Minibinder design against a bacterial DUF3368 domain-containing protein

A tryptophan at the very start of the target chain is the landmark of this site, and in the starting design it lies against two helices of the binder. The target is a bacterial DUF3368 domain-containing protein, and the binder is a helical miniprotein of 73 residues. All structures and binding effects here are computed, and none has been measured.

Target sequence: MWRGVSTVDDHAVTDTGPPLHLAEIGQEGQLGLFARVLLSEQVKAELAWHCVFECIAGALGDRLVVESVSSQELAEQEAAFRGFRLHQADLSTAALAARRQPDVVLTDDLNLRKGLEAHGWLAVGSVGVLVRAFSAGRLTKQELGALLDRLFDDSSLYLSKGFRVHVRRLLDTLTE

Starting binder sequence: SEKEEEVEKEIEESFKKMDKMNDDELAEFSYNIVKKYKVKDKPLLFALIDIMKFGDLLDEFKEFVAAVIRKNR

Co-folded model of the target and the binder:
């Protein structure tokens, strides 16, 4: 199966982007698609700064796992991801992925996605989480379309107008 | 085999075209490949949505196009 598309039994490591953007449209609960969602203390701090950590934790319950990342692990990942212009929170996500060997890493950041893919990790964004929730039967086609519109209109995630058009055409080819 | 040569030729020709495309053109090209091969595989379609969302992912667009051609030709 191409690129190992994630399933409902998968363990995910996430950076700040997908939980934040999903929470901004009231859809943090779709992260429950994964059996486990792991994030670093650095990512937790960012989500708390955005005032969304508590709703994410409430929605996920025991599925959510927060772990600290050592300065040595960060330095190792800084060296391993040299050239991808990653920030400390991104490096903490990479470190947690190296430690836990998840099935998927969730990110909306292009630089982190490029680095993860270069090291063999599957990367999935907020849109990808919603699309996979649809495939898992958590959403109807109509609900998926509406939620993608909300990401475009109501979240801090940048989505181009061209992308919106292309996704609509692809959704029209899908059957429930 | 002859089928394998035809598949690799189509992929190579596609890559040459794609090297000159911007993100919107890549998305359109990839969508036309989905139509040409009548792709109904949800995992493949979902992967394309992810690639289109990020942009600046020429190599991933190429991998998608190659995967469709190999799987469906």

That tryptophan is the target's W2. Elsewhere the site offers a hydrophobic patch (V131, F163, L170, L174) and basic side chains including R113, K114, R132 and R169. Mutations are always in the binder, and the residues they contact are the target's. Each trial is built on the parent, meaning the best design so far, and compared with it.

Trial 1 makes D50->E, L57->I and E60->L. In the parent, D50 forms a salt bridge with R132, L57 rests against L110, R113 and K114, and E60 pairs with R3 and R113 beside the like-charged E117. Modelled with the target, the variant is seemingly a much weaker binder. No reliable bound structure emerges. Losing the charge at position 60 may contribute, but the mutations cannot be separated.

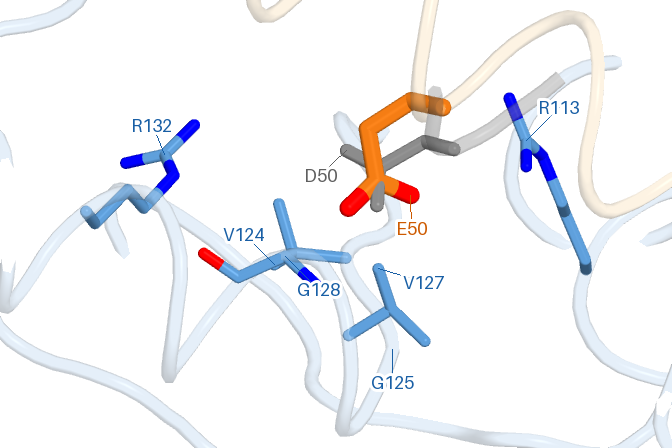
D50->E near target R113, V127, G128 and R132, with the old side chain gray, the new one orange and target residues blue. Here and below, any dashes link polar atoms that lie close in one sampled model; only those that persist from model to model count as bonds in the text.

Trial 2 makes M52->I, replacing a methionine that lies against F163, H166 and L170. In this parent, the mutation shifts predicted binding unfavorably. The variant cannot be placed on the target with confidence, so there are no contacts to explain the result.

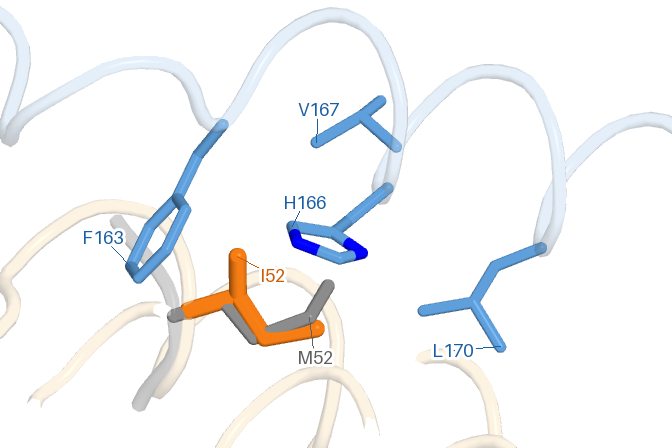
M52->I with target F163, H166, V167 and L170.

Trial 3 makes D56->Y in a binder loop. D56 touches L110 and holds K114 through both a salt bridge and a backbone hydrogen bond. The variant is likely a far poorer binder than the parent, and its position on the target is unresolved. Tyrosine cannot supply the charge that paired with K114, and its ring may be too large for the loop.

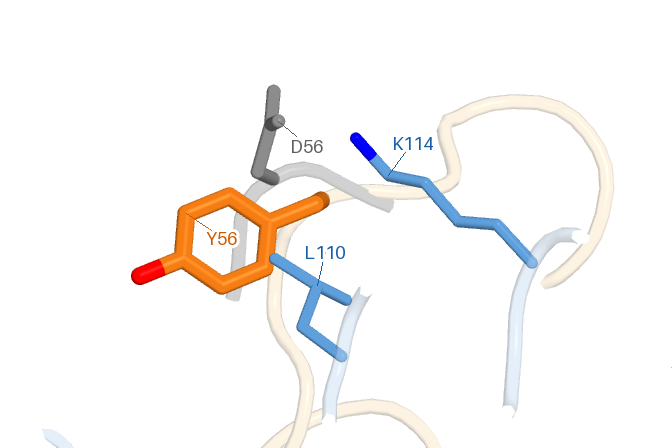
D56->Y with target L110 and K114.

Trial 4 makes I51->L, at a residue in contact with W2. The leucine form is predicted to perform worse than the parent. It yields no trustworthy complex, and since the two side chains differ only in branching, a sensitivity to shape is no more than a guess.

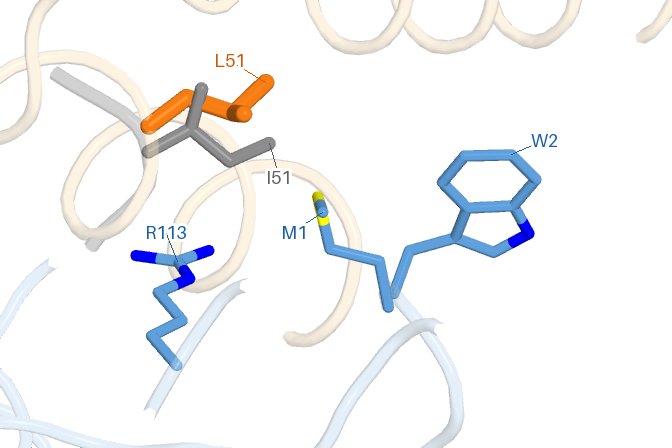
I51->L with target M1, W2 and R113.

Trial 5 makes E28->D, L45->I and K53->E. E28 pairs with R169, and L45 touches L174. K53 forms a salt bridge and a hydrogen bond with D108 and lies along L157, L159 and F163. The variant's predicted affinity comes out ahead, and it becomes the parent with all three mutations.

D28 keeps the R169 bridge, I45 reaches L170 as well as L174, and binder F54 gains contact with T107. E53 now sits near the like-charged D108, but it meets G125, V127 and F163 and hydrogen bonds to the backbone of S126. Backbone NH groups are good partners for a carboxylate, which may offset the repulsion, though no single mutation can be credited.

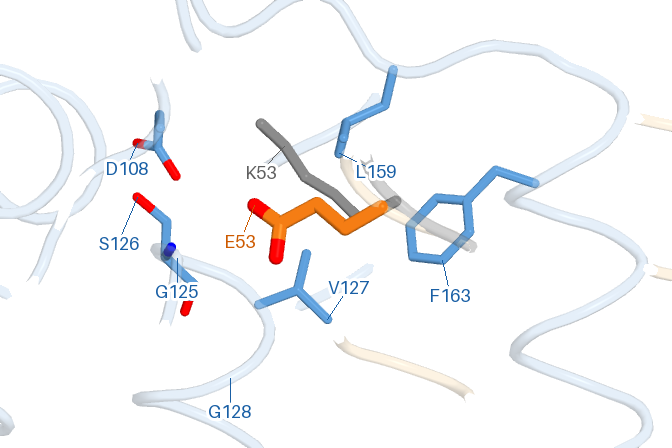
K53->E with target D108, G125, S126, V127 and F163.

Trial 6 makes A27->G, K42->R and I45->A. A27 touches H166, K42 only grazes F134 and L174, and I45 lies against L170 and L174. In the modelled complex, the variant appears to bind more weakly. G27 nearly loses H166, R42 stays peripheral, and A45 keeps its partners with a smaller side chain. Binder Y31 gains a hydrogen bond to T173, while M52 leaves L170. Thinner hydrophobic packing and a helix loosened by glycine are both plausible causes.

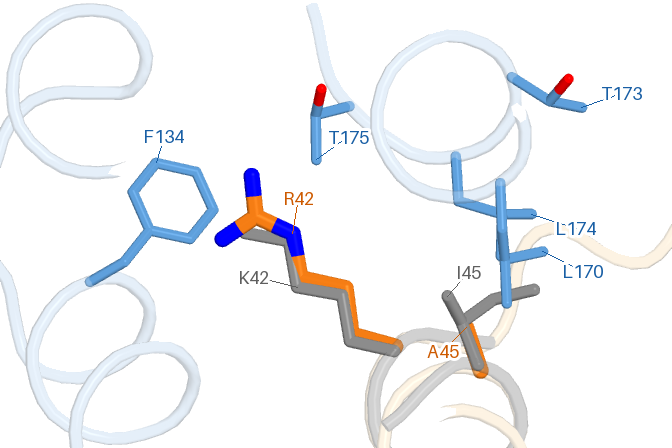
I45->A and K42->R with target F134, L170, L174 and T175.

Trial 7 makes E60->I. In this parent, E60 forms a salt bridge with R113 and sits close to E117. The mutation moves computed binding sharply for the worse. I60 touches E117 but cannot pair with R113. Binder D50 gains a backbone hydrogen bond to R113, while D56 loses its L110 contact and its backbone bond to K114. The salt bridge seems worth more than relief from the neighboring negative charge.

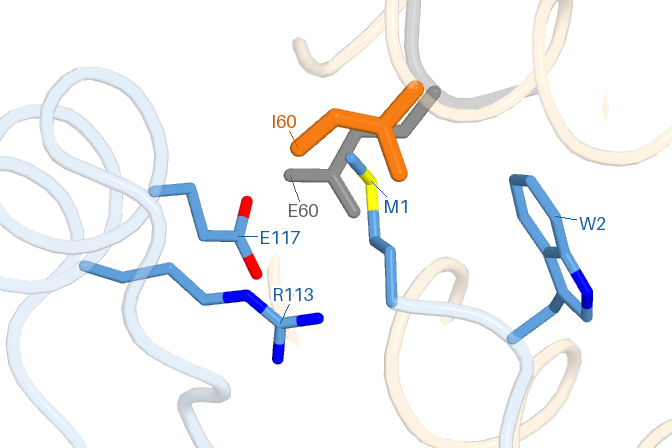
E60->I with target W2, R113 and E117.

Trial 8 makes K35->D, I49->Y and E53->L. K35 just brushes T173, I49 is nested among V131, F163, V167, L170 and L171, and E53 bonds to the S126 backbone. The variant is expected to be a much poorer binder, and no dependable binding mode is found. Tyrosine may overfill the pocket at position 49, and leucine cannot make the backbone bond, but neither is tested alone here.

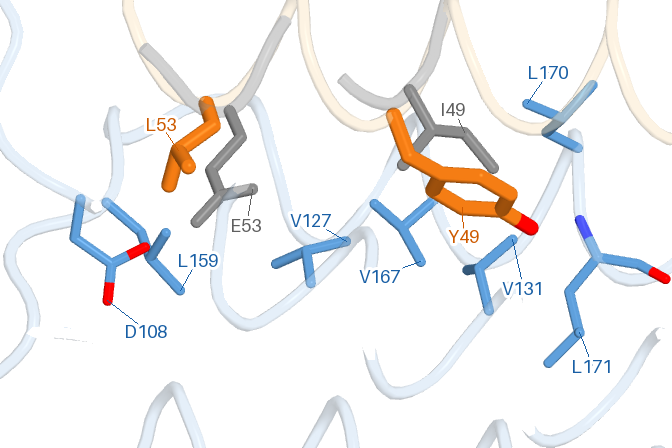
E53->L and I49->Y with target D108, V127, V131, V167, L170 and L171.

Trial 9 makes Y31->Q, L57->I and E60->D. Y31 lies against R169 and L170, L57 spans L110, R113 and K114, and E60 pairs with R113. This form is predicted to perform far worse than the parent. Q31 hydrogen bonds to H166 and still touches R169, but leaves L170. I57 retains only R113, and D60 keeps the salt bridge. Binder D50 gains a backbone bond to R113, while M52 loses L170 and D56 loses its backbone bond to K114. The new hydrogen bonds apparently do not repay the lost packing.

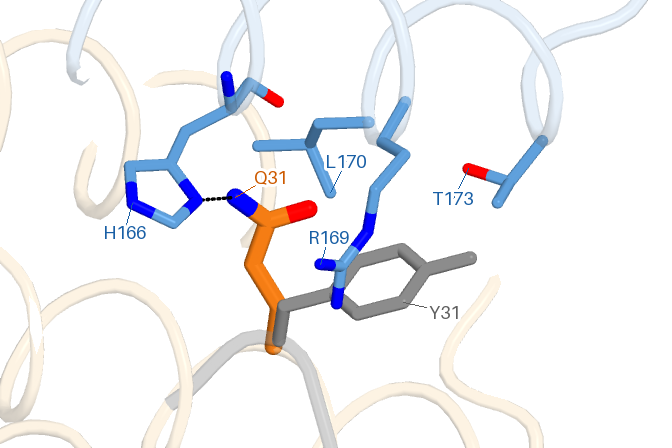
Y31->Q with target H166, R169, L170 and T173.

Trial 10 makes V34->W, I45->Y and D50->Q. V34 touches L170, I45 touches L170 and L174, and D50 pairs with R132. Computed affinity falls far behind the parent's, and the placement of the binder is uncertain. Large rings could crowd L170, and neutral glutamine gives up the salt bridge. Either or both could be responsible.

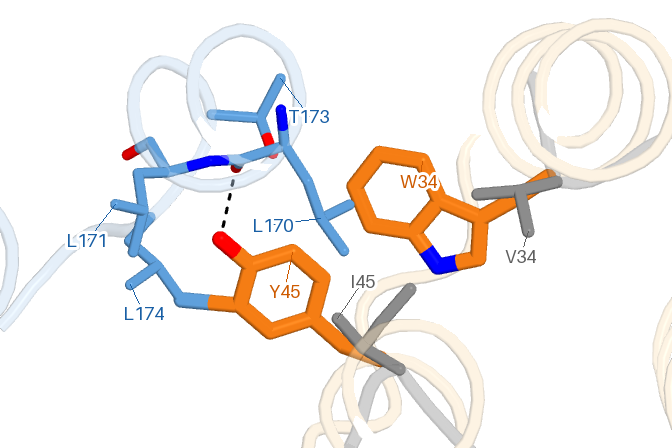
I45->Y and V34->W with target L170, L171, T173 and L174.

Trial 11 makes F46->I. The phenylalanine contacts V131, F134, S135 and L174. Modelled in complex, the variant is seemingly a stronger binder, and it becomes the parent. I46 sits against just V131 and R132. Binder K42 gains a hydrogen bond to the T175 backbone, and D56 loses contact with L110. The smaller side chain may let the helix settle more comfortably, even though it reaches less of the target.

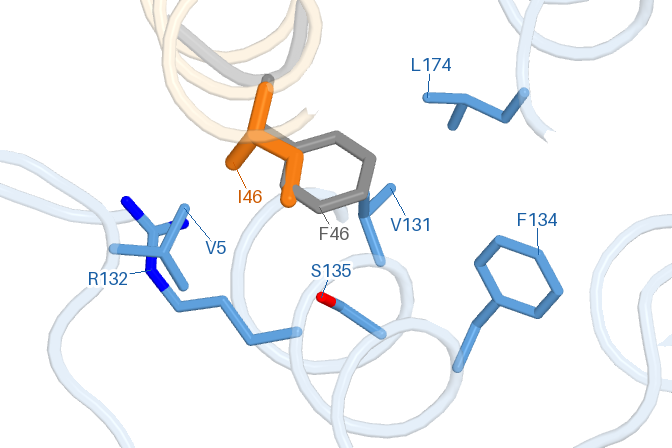
F46->I with target V131, R132, F134, S135 and L174.

Trial 12 makes M52->I again, now in a parent carrying the mutations of trials 5 and 11. M52 still lies against F163, H166 and L170. Here the mutation shifts predicted binding favorably, and it is carried forward. I52 touches only H166. Binder D56 regains L110 and E60 regains its bridge to R3, while I49 and E53 lose F163 and K42 loses its bond to T175. The contacts do not clearly explain the gain. Given trial 2, the value of this isoleucine appears to depend on its surroundings, which now include different residues at positions 46 and 53.

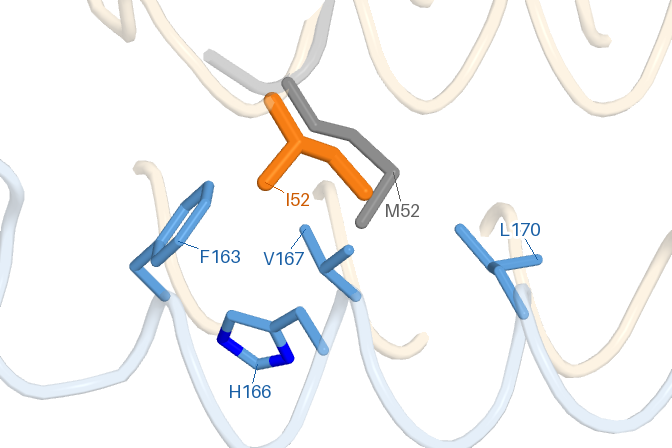
M52->I in the later parent, with target F163, H166, V167 and L170.

Trial 13 makes P43->K, at a proline that touches V5 in this parent. The variant is likely on par with the parent as a binder, and the parent is kept. K43 finds no lasting partner, and binder E60 loses its bridge to R3. That suggests neither the V5 contact nor the R3 bridge matters much.

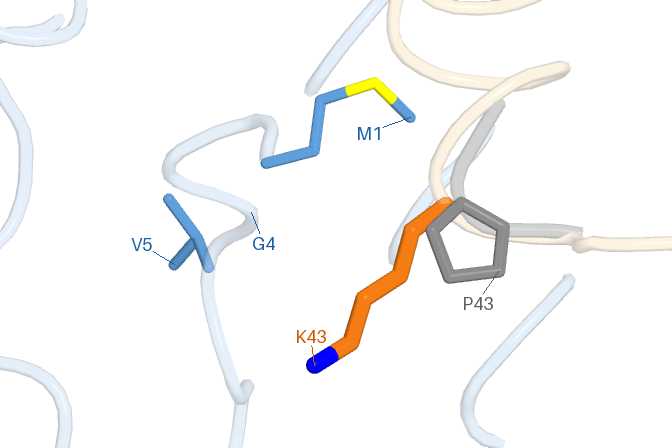
P43->K with target M1, G4 and V5.

Trial 14 combines N22->S, P43->K and D59->E. P43 touches V5, while N22 and D59 have no consistent contact with the target. This form is predicted to perform about as well as the parent and is not adopted. K43 only skims W2, R3 and V5, and S22 and E59 stay clear of the interface, which fits the lack of change.

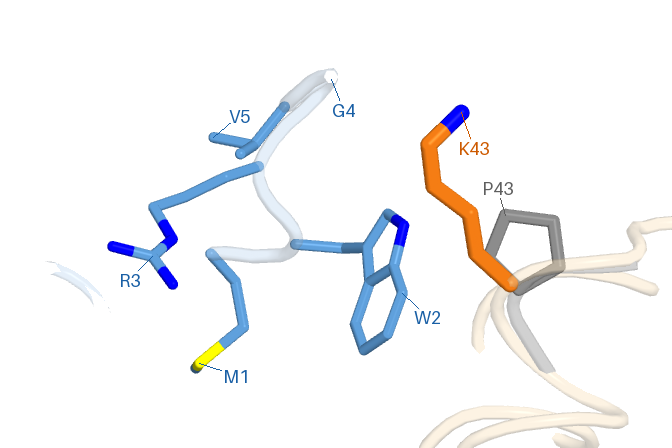
P43->K with target W2, R3 and V5.

Trial 15 makes Y31->I, replacing the ring that lies against R169 and L170. The variant's predicted affinity comes out behind. I31 keeps both partners and adds H166, and binder N32 and K42 gain hydrogen bonds to R169 and T175. However, binder K35 now approaches the like-charged R169, K42 loses L174, I49 loses V167, and E53 loses its bond to S126. The broad aromatic ring may seat this helix better than a smaller side chain can, which would also fit trial 9.

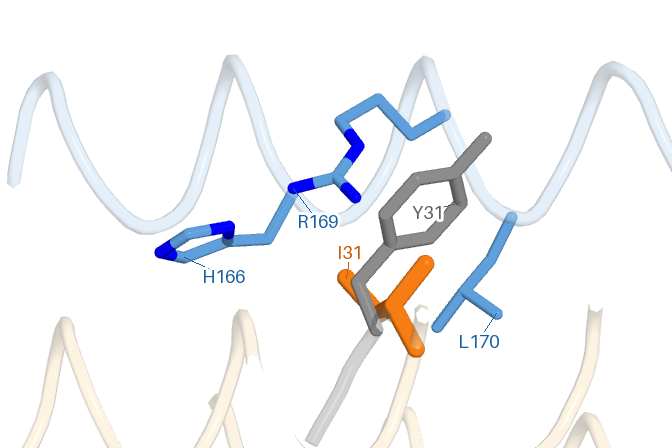
Y31->I with target H166, R169 and L170.

Trial 16 makes D59->E alone, at a position with no persistent target contact. In the model, the variant seems no different as a binder, and the parent stays. E59 has the same charge and likewise finds no partner.

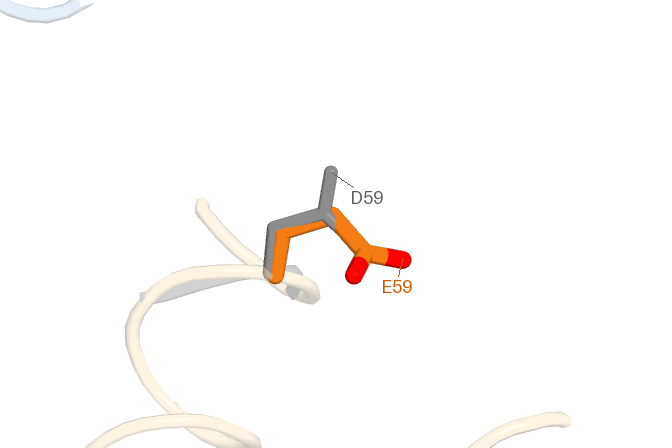
D59->E, with no target residue near enough to be drawn.

Trial 17 makes N22->S alone, in a binder loop that does not engage the target. The mutation leaves computed binding about where it was and is not kept. S22 also stays out of contact, so little effect is expected.

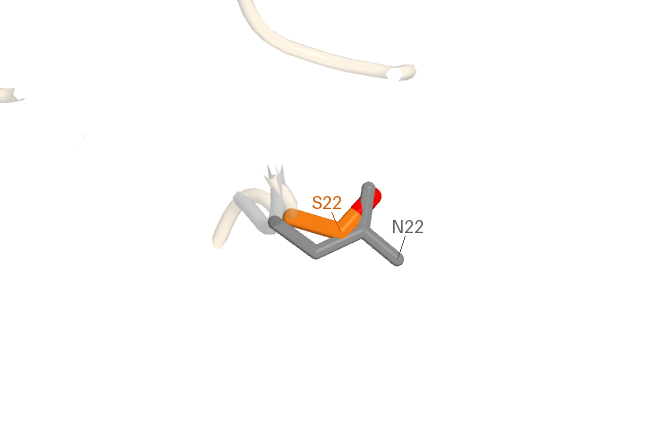
N22->S, with no target residue within drawing range.

Trial 18 makes E53->Y. E53 sits near D108, touches G125 and V127, and hydrogen bonds to the backbone of S126 and V127. The variant is likely a poorer binder than the parent. Y53 hydrogen bonds to D108 and extends to L157, L159 and F163, but the backbone bonds are gone. Binder I52 gains F163, while F54 gains A123 and loses D108, D109 and G125. Like the original lysine, tyrosine suits D108 yet misses the S126 backbone, which suggests that the backbone is the more valuable partner.

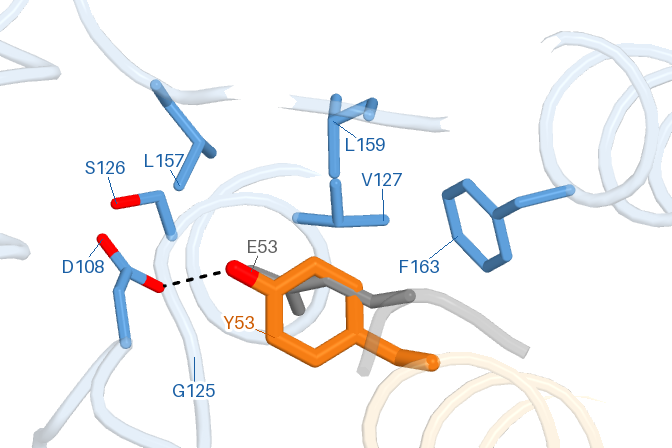
E53->Y with target D108, S126, V127, L157, L159 and F163.

The best design is the one from trial 12, carrying E28->D, L45->I, F46->I, M52->I and K53->E. Its interface is modelled with confidence, and it is predicted to bind far better than the starting design.

Final binder sequence: SEKEEEVEKEIEESFKKMDKMNDDELADFSYNIVKKYKVKDKPLIIALIDIIEFGDLLDEFKEFVAAVIRKNR

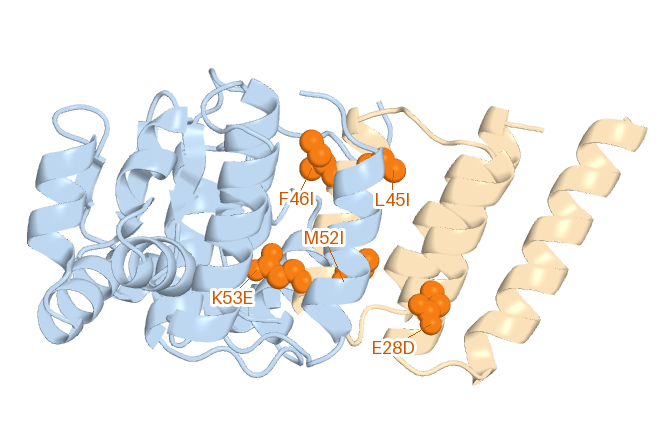
The whole final complex, with the target pale blue, the binder pale orange and the side chains that differ from the start as orange spheres.

Against this target, the predictions favor medium-sized aliphatic side chains along the binder's third helix. Isoleucines at 45, 46 and 49 cover the target's V131, V167, L170, L171 and L174, while isoleucine at 52 is favored only in the later background. An aromatic ring is preferred at binder position 31, against R169 and L170. In the final model, binder L44, A47, E63, F64 and A67 surround the target's W2, and binder F54 and L57 lie against L110 and R113.

The predictions also favor acidic binder residues around this core: D28 for the target's R169, D50 for R132, D56 for K114, E60 for R113, and E53 for the backbone of S126 and V127. The evidence is most direct at 53, 56 and 60, where single uncharged replacements lower predicted binding. Those replacements are best avoided, as are I51->L and, more tentatively, large rings at 34, 45 and 49, which were tried only alongside other mutations. Binder positions 22, 43 and 59 tolerate the changes tried with little predicted effect.